The target is a bacterial plasmid maintenance system killer protein.

Target sequence: MIINFKCKETEKVFKGEHSKKFSPDVAKTGKRKLDMLHASYKEQDLRVPPANRFEKLQGDLKGFYSIRINDQFRLIFQFRDGNAYNAYIDDYHK

Starting nanobody, numbered sequentially: QVQLVESGGGLVQAGGTLKLSCAASGSVSIEYDAAWYRQAPGKQRELVASILESGFKYYADSVKGRFTISKDNAENTLYLRMNSLKPEDTAVYYCKAVRVEGDELEGYWGQGTQVTVSS

All structures and outcomes here are computed predictions, and real binding may differ.

## Round 1: D33Y + L52Y + Y58L

These swaps alter CDR1 and CDR2 of a binder with no reliable pose, so the old contacts are unknown. Their predicted effect on binding is an improvement, making this the running best. Tyr33 now rests on the target's Ile3, and Leu58 on its Phe14 and His38. Tyr52 hydrogen-bonds to the target's Ile2 backbone and packs against Ile2, Ile3, Phe5 and Phe14. Covering this largely nonpolar patch probably helps, though no swap can be credited alone.

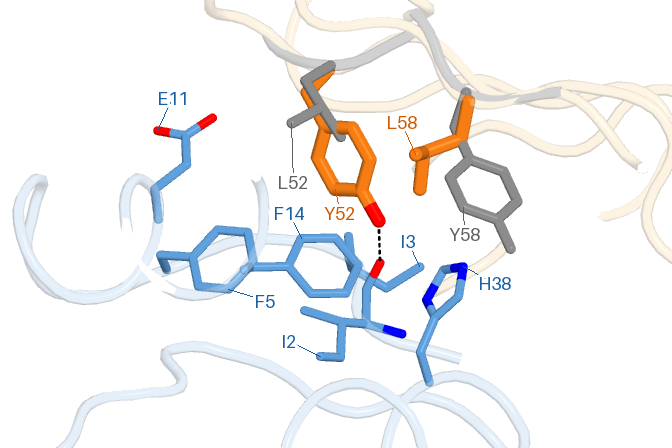
L52Y + Y58L near Ile2, Phe14 and His38, with old side chains gray, new ones orange and target residues blue. Throughout, dashed lines are the polar contacts of just the one model drawn; the text counts only contacts that most of the models share.

## Round 2: Y52D

Tyr52 supplies both packing and a hydrogen bond at the target's Ile2. Y52D is predicted to weaken binding. The pose becomes uncertain, plausibly because a short, charged side chain cannot replace the ring and its hydroxyl.

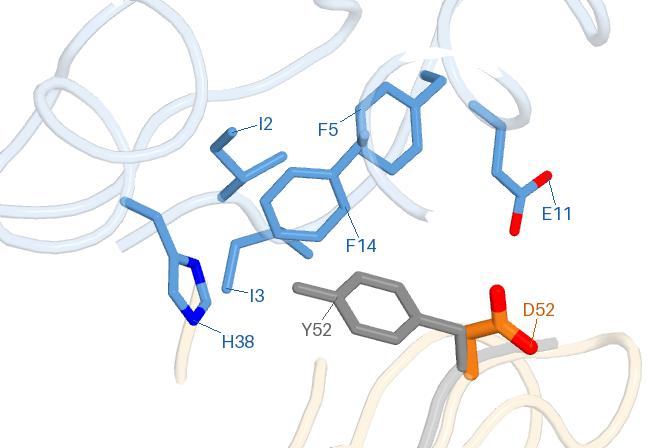
Y52D overlaid on the earlier pose, near target Ile2 and Phe14.

## Round 3: S54A + L58W + G107L

Ser54 hydrogen-bonds to the target's Glu11, Leu58 lies against its Phe14 and His38, and the backbone of CDR3's Gly107 bonds to its Tyr85. If tested, this combination should come out behind the running best. No dependable pose remains; the missing hydroxyl or the added bulk could be responsible.

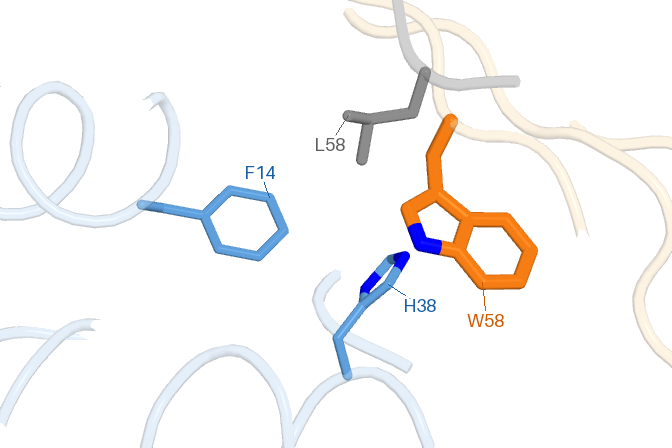
L58W beside target Phe14 and His38.

## Round 4: Y33R + V98I + E106M

Tyr33 rests on the target's Ile3, which Val98 only grazes. Glu106 forms a salt bridge with the target's Arg80, near the like-charged Asp81. With these swaps, the modelled binder appears to underperform the running best by a wide margin. Its placement is unclear, perhaps because a charge arrives beside a nonpolar residue while an ion pair disappears.

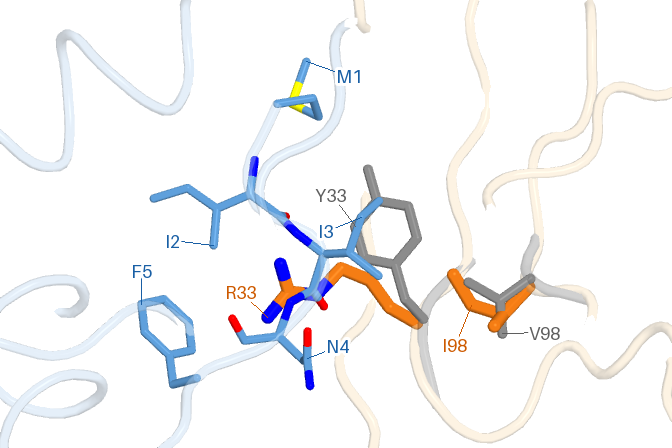
Y33R + V98I overlaid on the earlier pose, near target Ile3.

## Round 5: Y33F + Y52H + E104Y

The two tyrosines share the target's Ile3, and Glu104 pairs with its Arg80. The expected effect on binding is a large reduction. The model cannot settle on a pose. Removing both hydroxyls and a salt bridge leaves several possible causes.

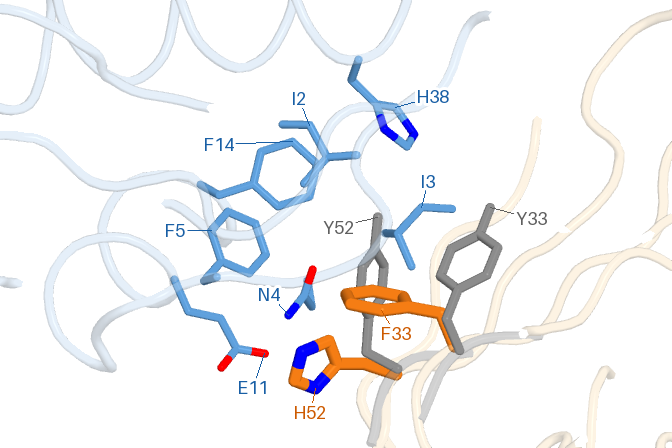
Y33F + Y52H overlaid on the earlier pose, near target Ile2, Ile3 and Phe14.

## Round 6: L105E

In CDR3, Leu105 packs against the target's Tyr85 and bonds through its backbone to Arg80. L105E is predicted to weaken binding greatly, leaving no trustworthy pose. Despite the nearby arginine, this position seems to need a nonpolar side chain against the ring.

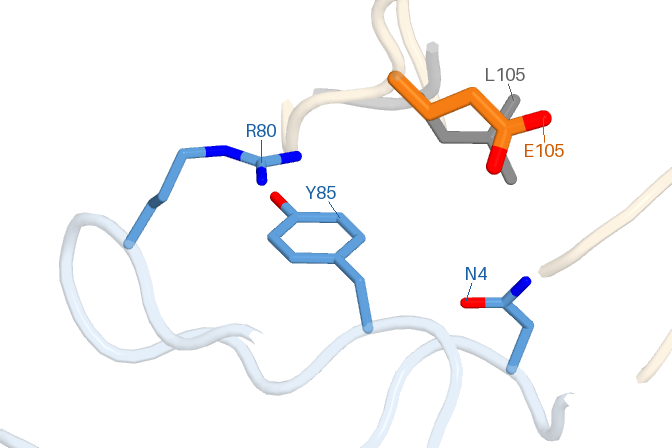
L105E overlaid on the earlier pose, near target Arg80 and Tyr85.

## Round 7: S54A + F56Y

In CDR2, Ser54 bonds to the target's Glu11, while Phe56 covers its Phe14 and Lys15. If tested, the pair should come out far behind the running best. The pose is unresolved. Alanine cannot keep the serine's hydrogen bond, but the two swaps' effects are not separated here.

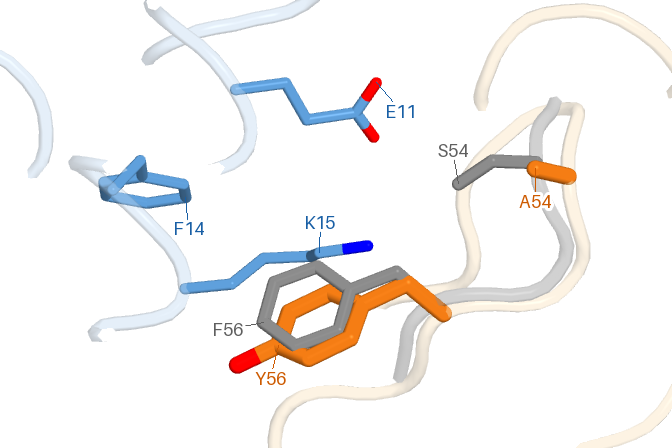
S54A + F56Y overlaid on the earlier pose, near target Glu11, Phe14 and Lys15.

## Round 8: Y52S + S54L + L58P

Tyr52 and Leu58 both touch the target's Phe14, and Ser54 reaches its Glu11. With all three replaced, the binder is expected to fall far short of the running best. No convincing pose emerges, probably because CDR2 gives up packing and hydrogen bonds together. Proline may also distort the backbone.

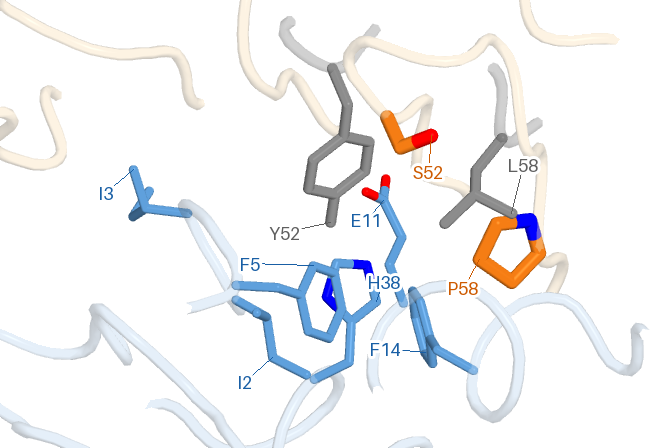
Y52S + L58P near target Ile2, Phe14 and His38.

## Round 9: Y52L + F56W + E104D

Tyr52 and Phe56 lie against the target's Phe14, and Glu104 pairs with its Arg80. The computed effect on binding is a large reduction, with no reliable pose. Each swap keeps some of the old chemistry, suggesting that shape and reach also matter.

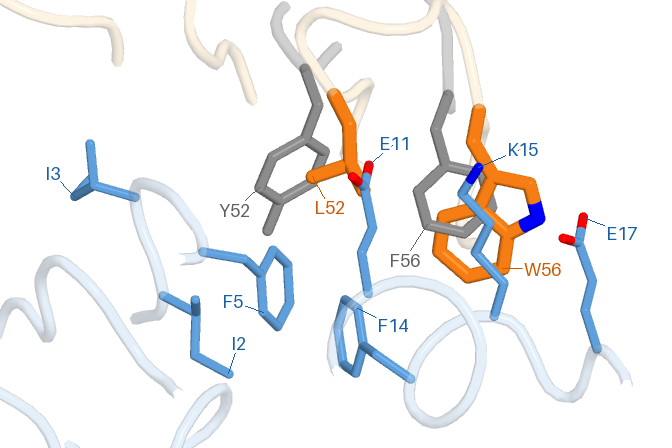
Y52L + F56W near target Ile2, Phe14 and Lys15.

## Round 10: Y52F

This swap removes only the hydroxyl of Tyr52, the group bonded to the target's Ile2 backbone. Y52F is predicted to weaken binding sharply. The pose is lost even with the ring retained, which suggests that the hydrogen bond anchors it.

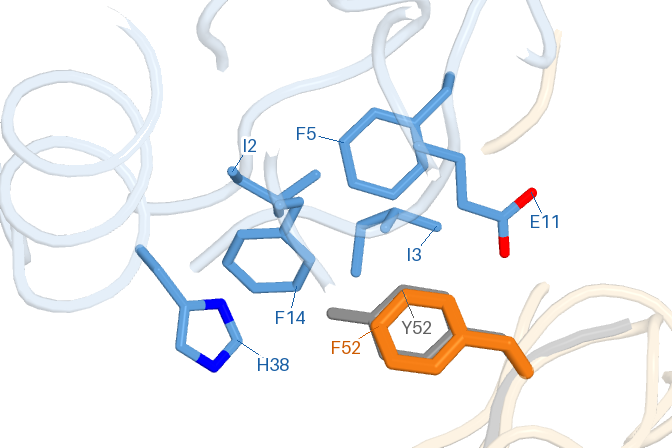
Y52F overlaid on the earlier pose, near target Ile2 and Phe14.

## Round 11: Y32R + S54M + L58S

Tyr32 in CDR1 brushes the target's Ile3, Ser54 bonds to its Glu11, and Leu58 contacts its Phe14 and His38. If tested, this variant should trail the running best by a long way. Its pose is uncertain, possibly through lost packing at 58 or the lost bond at 54.

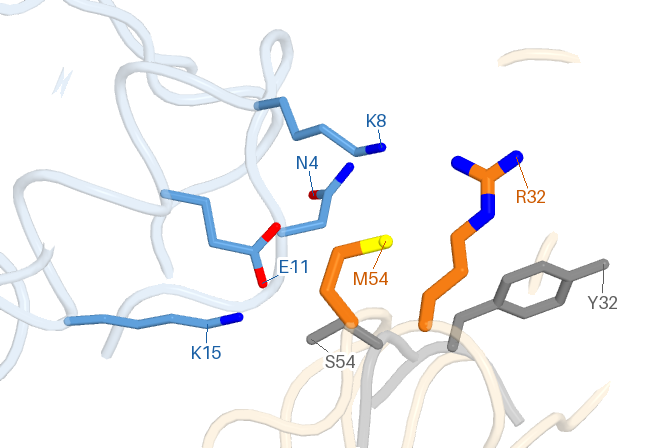
Y32R + S54M near target Asn4, Glu11 and Lys15.

## Round 12: K96R

Lys96, at the base of CDR3, hydrogen-bonds to the target's Asn83. With K96R in place, the modelled binder appears to underperform the running best severely, and cannot be placed with confidence. The charge is unchanged, so arginine's broader tip may simply fit poorly.

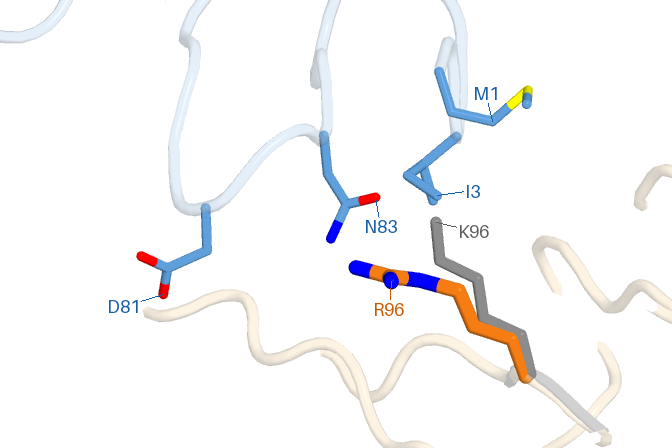
K96R overlaid on the earlier pose, near target Met1 and Asn83.

## Round 13: Y33V

Tyr33 sets a large ring against the target's Ile3. The predicted effect of Y33V on binding is a large improvement, and it becomes the running best. Val33 touches both Met1 and Ile3 of the target. In the binder's framework, Tyr37 trades packing on target Met1 for a hydrogen bond to its backbone, while Arg45 and Leu47 reach target Tyr41 and His38. Tyr52 lets go of target Ile3 and Phe5. A smaller aliphatic side chain probably lets the framework settle closer.

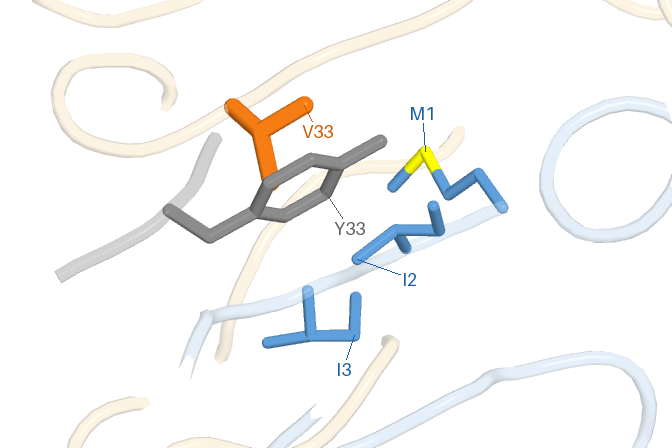
Y33V beside target Met1 and Ile3.

## Round 14: F56Y

Phe56 lies against the target's Phe14 and Lys15. F56Y is predicted to leave binding about unchanged and is not kept. Tyr56 retains the packing and adds hydrogen bonds to the target's Phe14 backbone and Lys31, which may only repay the cost of shedding water. This hints that S54A drove the loss in round 7, although that background differed.

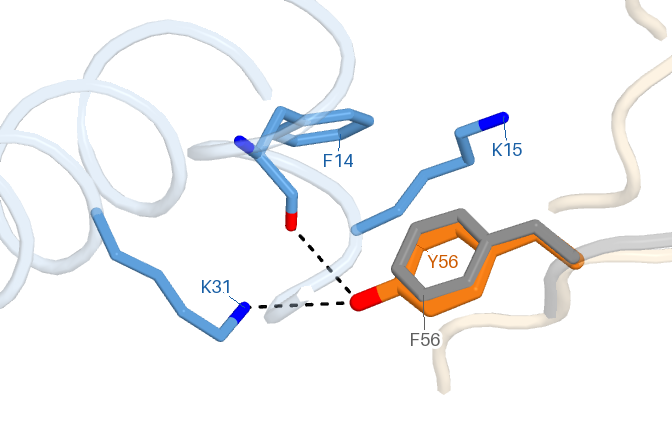
F56Y beside target Phe14, Lys15 and Lys31.

## Round 15: L58F

Leu58 contacts the target's Phe14 and His38. If tested, L58F should come out roughly level with the running best, which stays. Phe58 keeps His38 but exchanges Phe14 for the target's Asp35, and the binder's Leu47 gains target Ala39. The packing seems to shift with little net benefit.

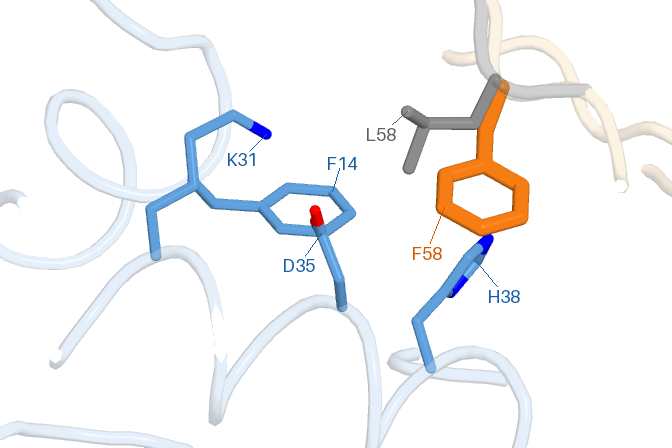
L58F beside target Phe14, Asp35 and His38.

## Round 16: F56Y + G107D

Phe56 covers the target's Phe14 and Lys15, and Gly107's backbone bonds to its Tyr85. With both swaps, the modelled binder appears to match the running best, and neither is kept. Tyr56 bonds to the target's Phe14 backbone and Asp107 to its Asn83. Losses may offset these gains: the binder's Tyr37 gives up its bond to Met1, Lys96 its packing on Asn83, and Glu106 its salt bridge to Arg80.

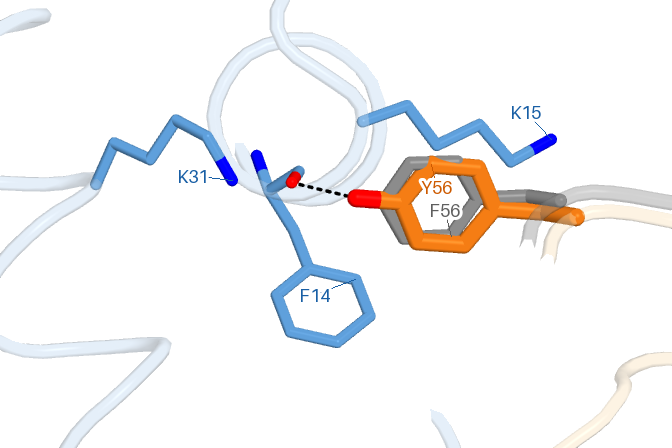
F56Y near target Phe14, Lys15 and Lys31.

## Round 17: S54D + F56Y + L58F

Ser54 now only skims the target's Lys15, while Phe56 and Leu58 flank its Phe14. The expected effect on binding is an improvement, and all three swaps join the running best. Asp54 forms a salt bridge with target Lys15, despite the like charges of Glu11 and Glu17 nearby. Tyr56 and Phe58 repeat their contacts from rounds 14 and 15, and Tyr52 gains packing on Lys15. Since both aromatic swaps were neutral singly, the salt bridge is a plausible cause, but they may also cooperate.

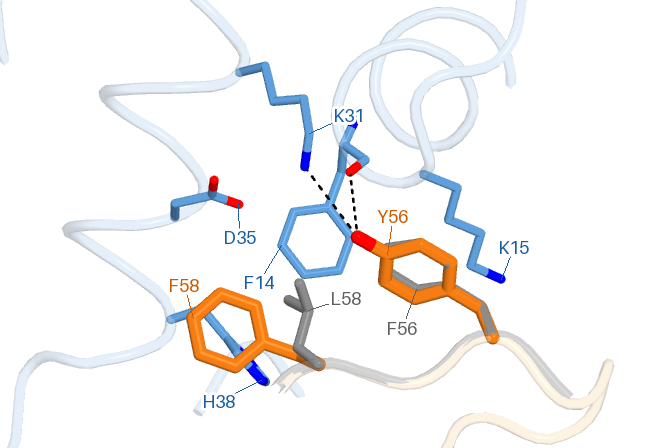
F56Y + L58F near target Phe14, Lys31, Asp35 and His38.

## Round 18: L105F + G107M

Leu105 now rests on the target's Ile3, and Gly107 offers only a backbone bond to its Tyr85. The pair is predicted to strengthen binding and is carried forward. Both new side chains pack against target Ile3 and Tyr85, with Phe105 also reaching Asn4 and Met107 reaching Asn83. The binder's Tyr32 gains a bond to the Ile3 backbone, while Val33 leaves Ile3, and Tyr37 and Lys96 each lose a hydrogen bond. Fuller nonpolar packing from the two swaps probably outweighs those losses.

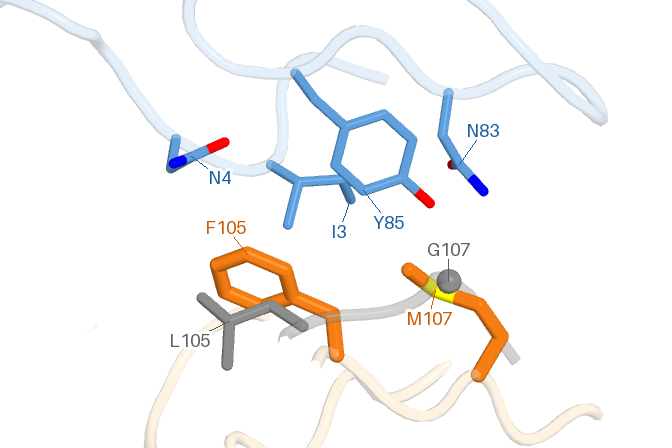
L105F + G107M near target Ile3, Asn4, Asn83 and Tyr85.

## Round 19: V33L

Val33 now contacts just the target's Met1. If tested, V33L should come out about level with the running best, so valine stays. Leu33 regains target Ile3, but the binder's Met107 loses Asn83, apparently an even trade.

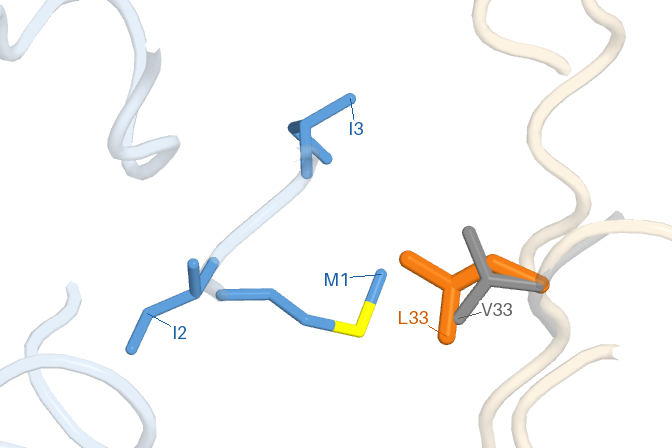
V33L beside target Met1 and Ile3.

## What the predictions favor

The best design comes from round 18 and carries D33V + L52Y + S54D + F56Y + Y58F + L105F + G107M. It has a confident pose and is predicted to bind far better than the start.

Final sequence: QVQLVESGGGLVQAGGTLKLSCAASGSVSIEYVAAWYRQAPGKQRELVASIYEDGYKFYADSVKGRFTISKDNAENTLYLRMNSLKPEDTAVYYCKAVRVEGDEFEMYWGQGTQVTVSS

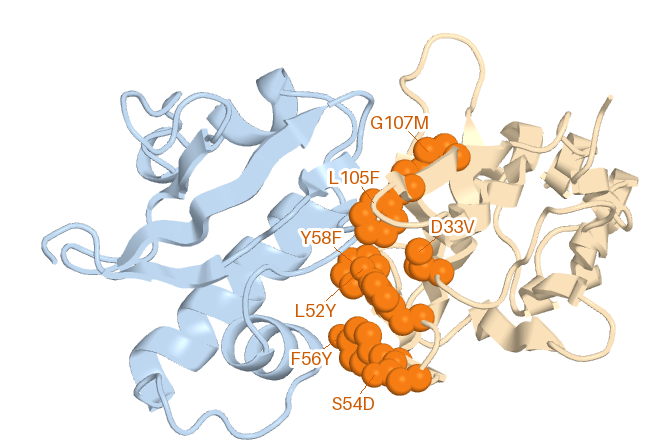
The final complex, with the target pale blue, the binder pale orange and changed side chains as orange spheres.

The predictions favor a binder that surrounds the target's N-terminus. Position 33 suits valine or leucine against Met1, tyrosine at 52 bonds to the Ile2 backbone, and Lys96 holds Asn83. Large nonpolar side chains at 105 and 107 cover the target's Ile3 and Tyr85.

Along the target's helices, the favored combination is aspartate at 54 facing Lys15, tyrosine at 56 against Phe14, and phenylalanine at 58 against His38. The binder's framework residues Tyr37, Gln44, Arg45 and Leu47 extend the interface across the target's His38 and Tyr41.

The swaps to avoid are those that remove the hydroxyl at 52, return tyrosine to 33, or put glutamate at 105 or arginine at 96. These were judged on an early design whose pose was easily lost, so the penalties may differ in the final one.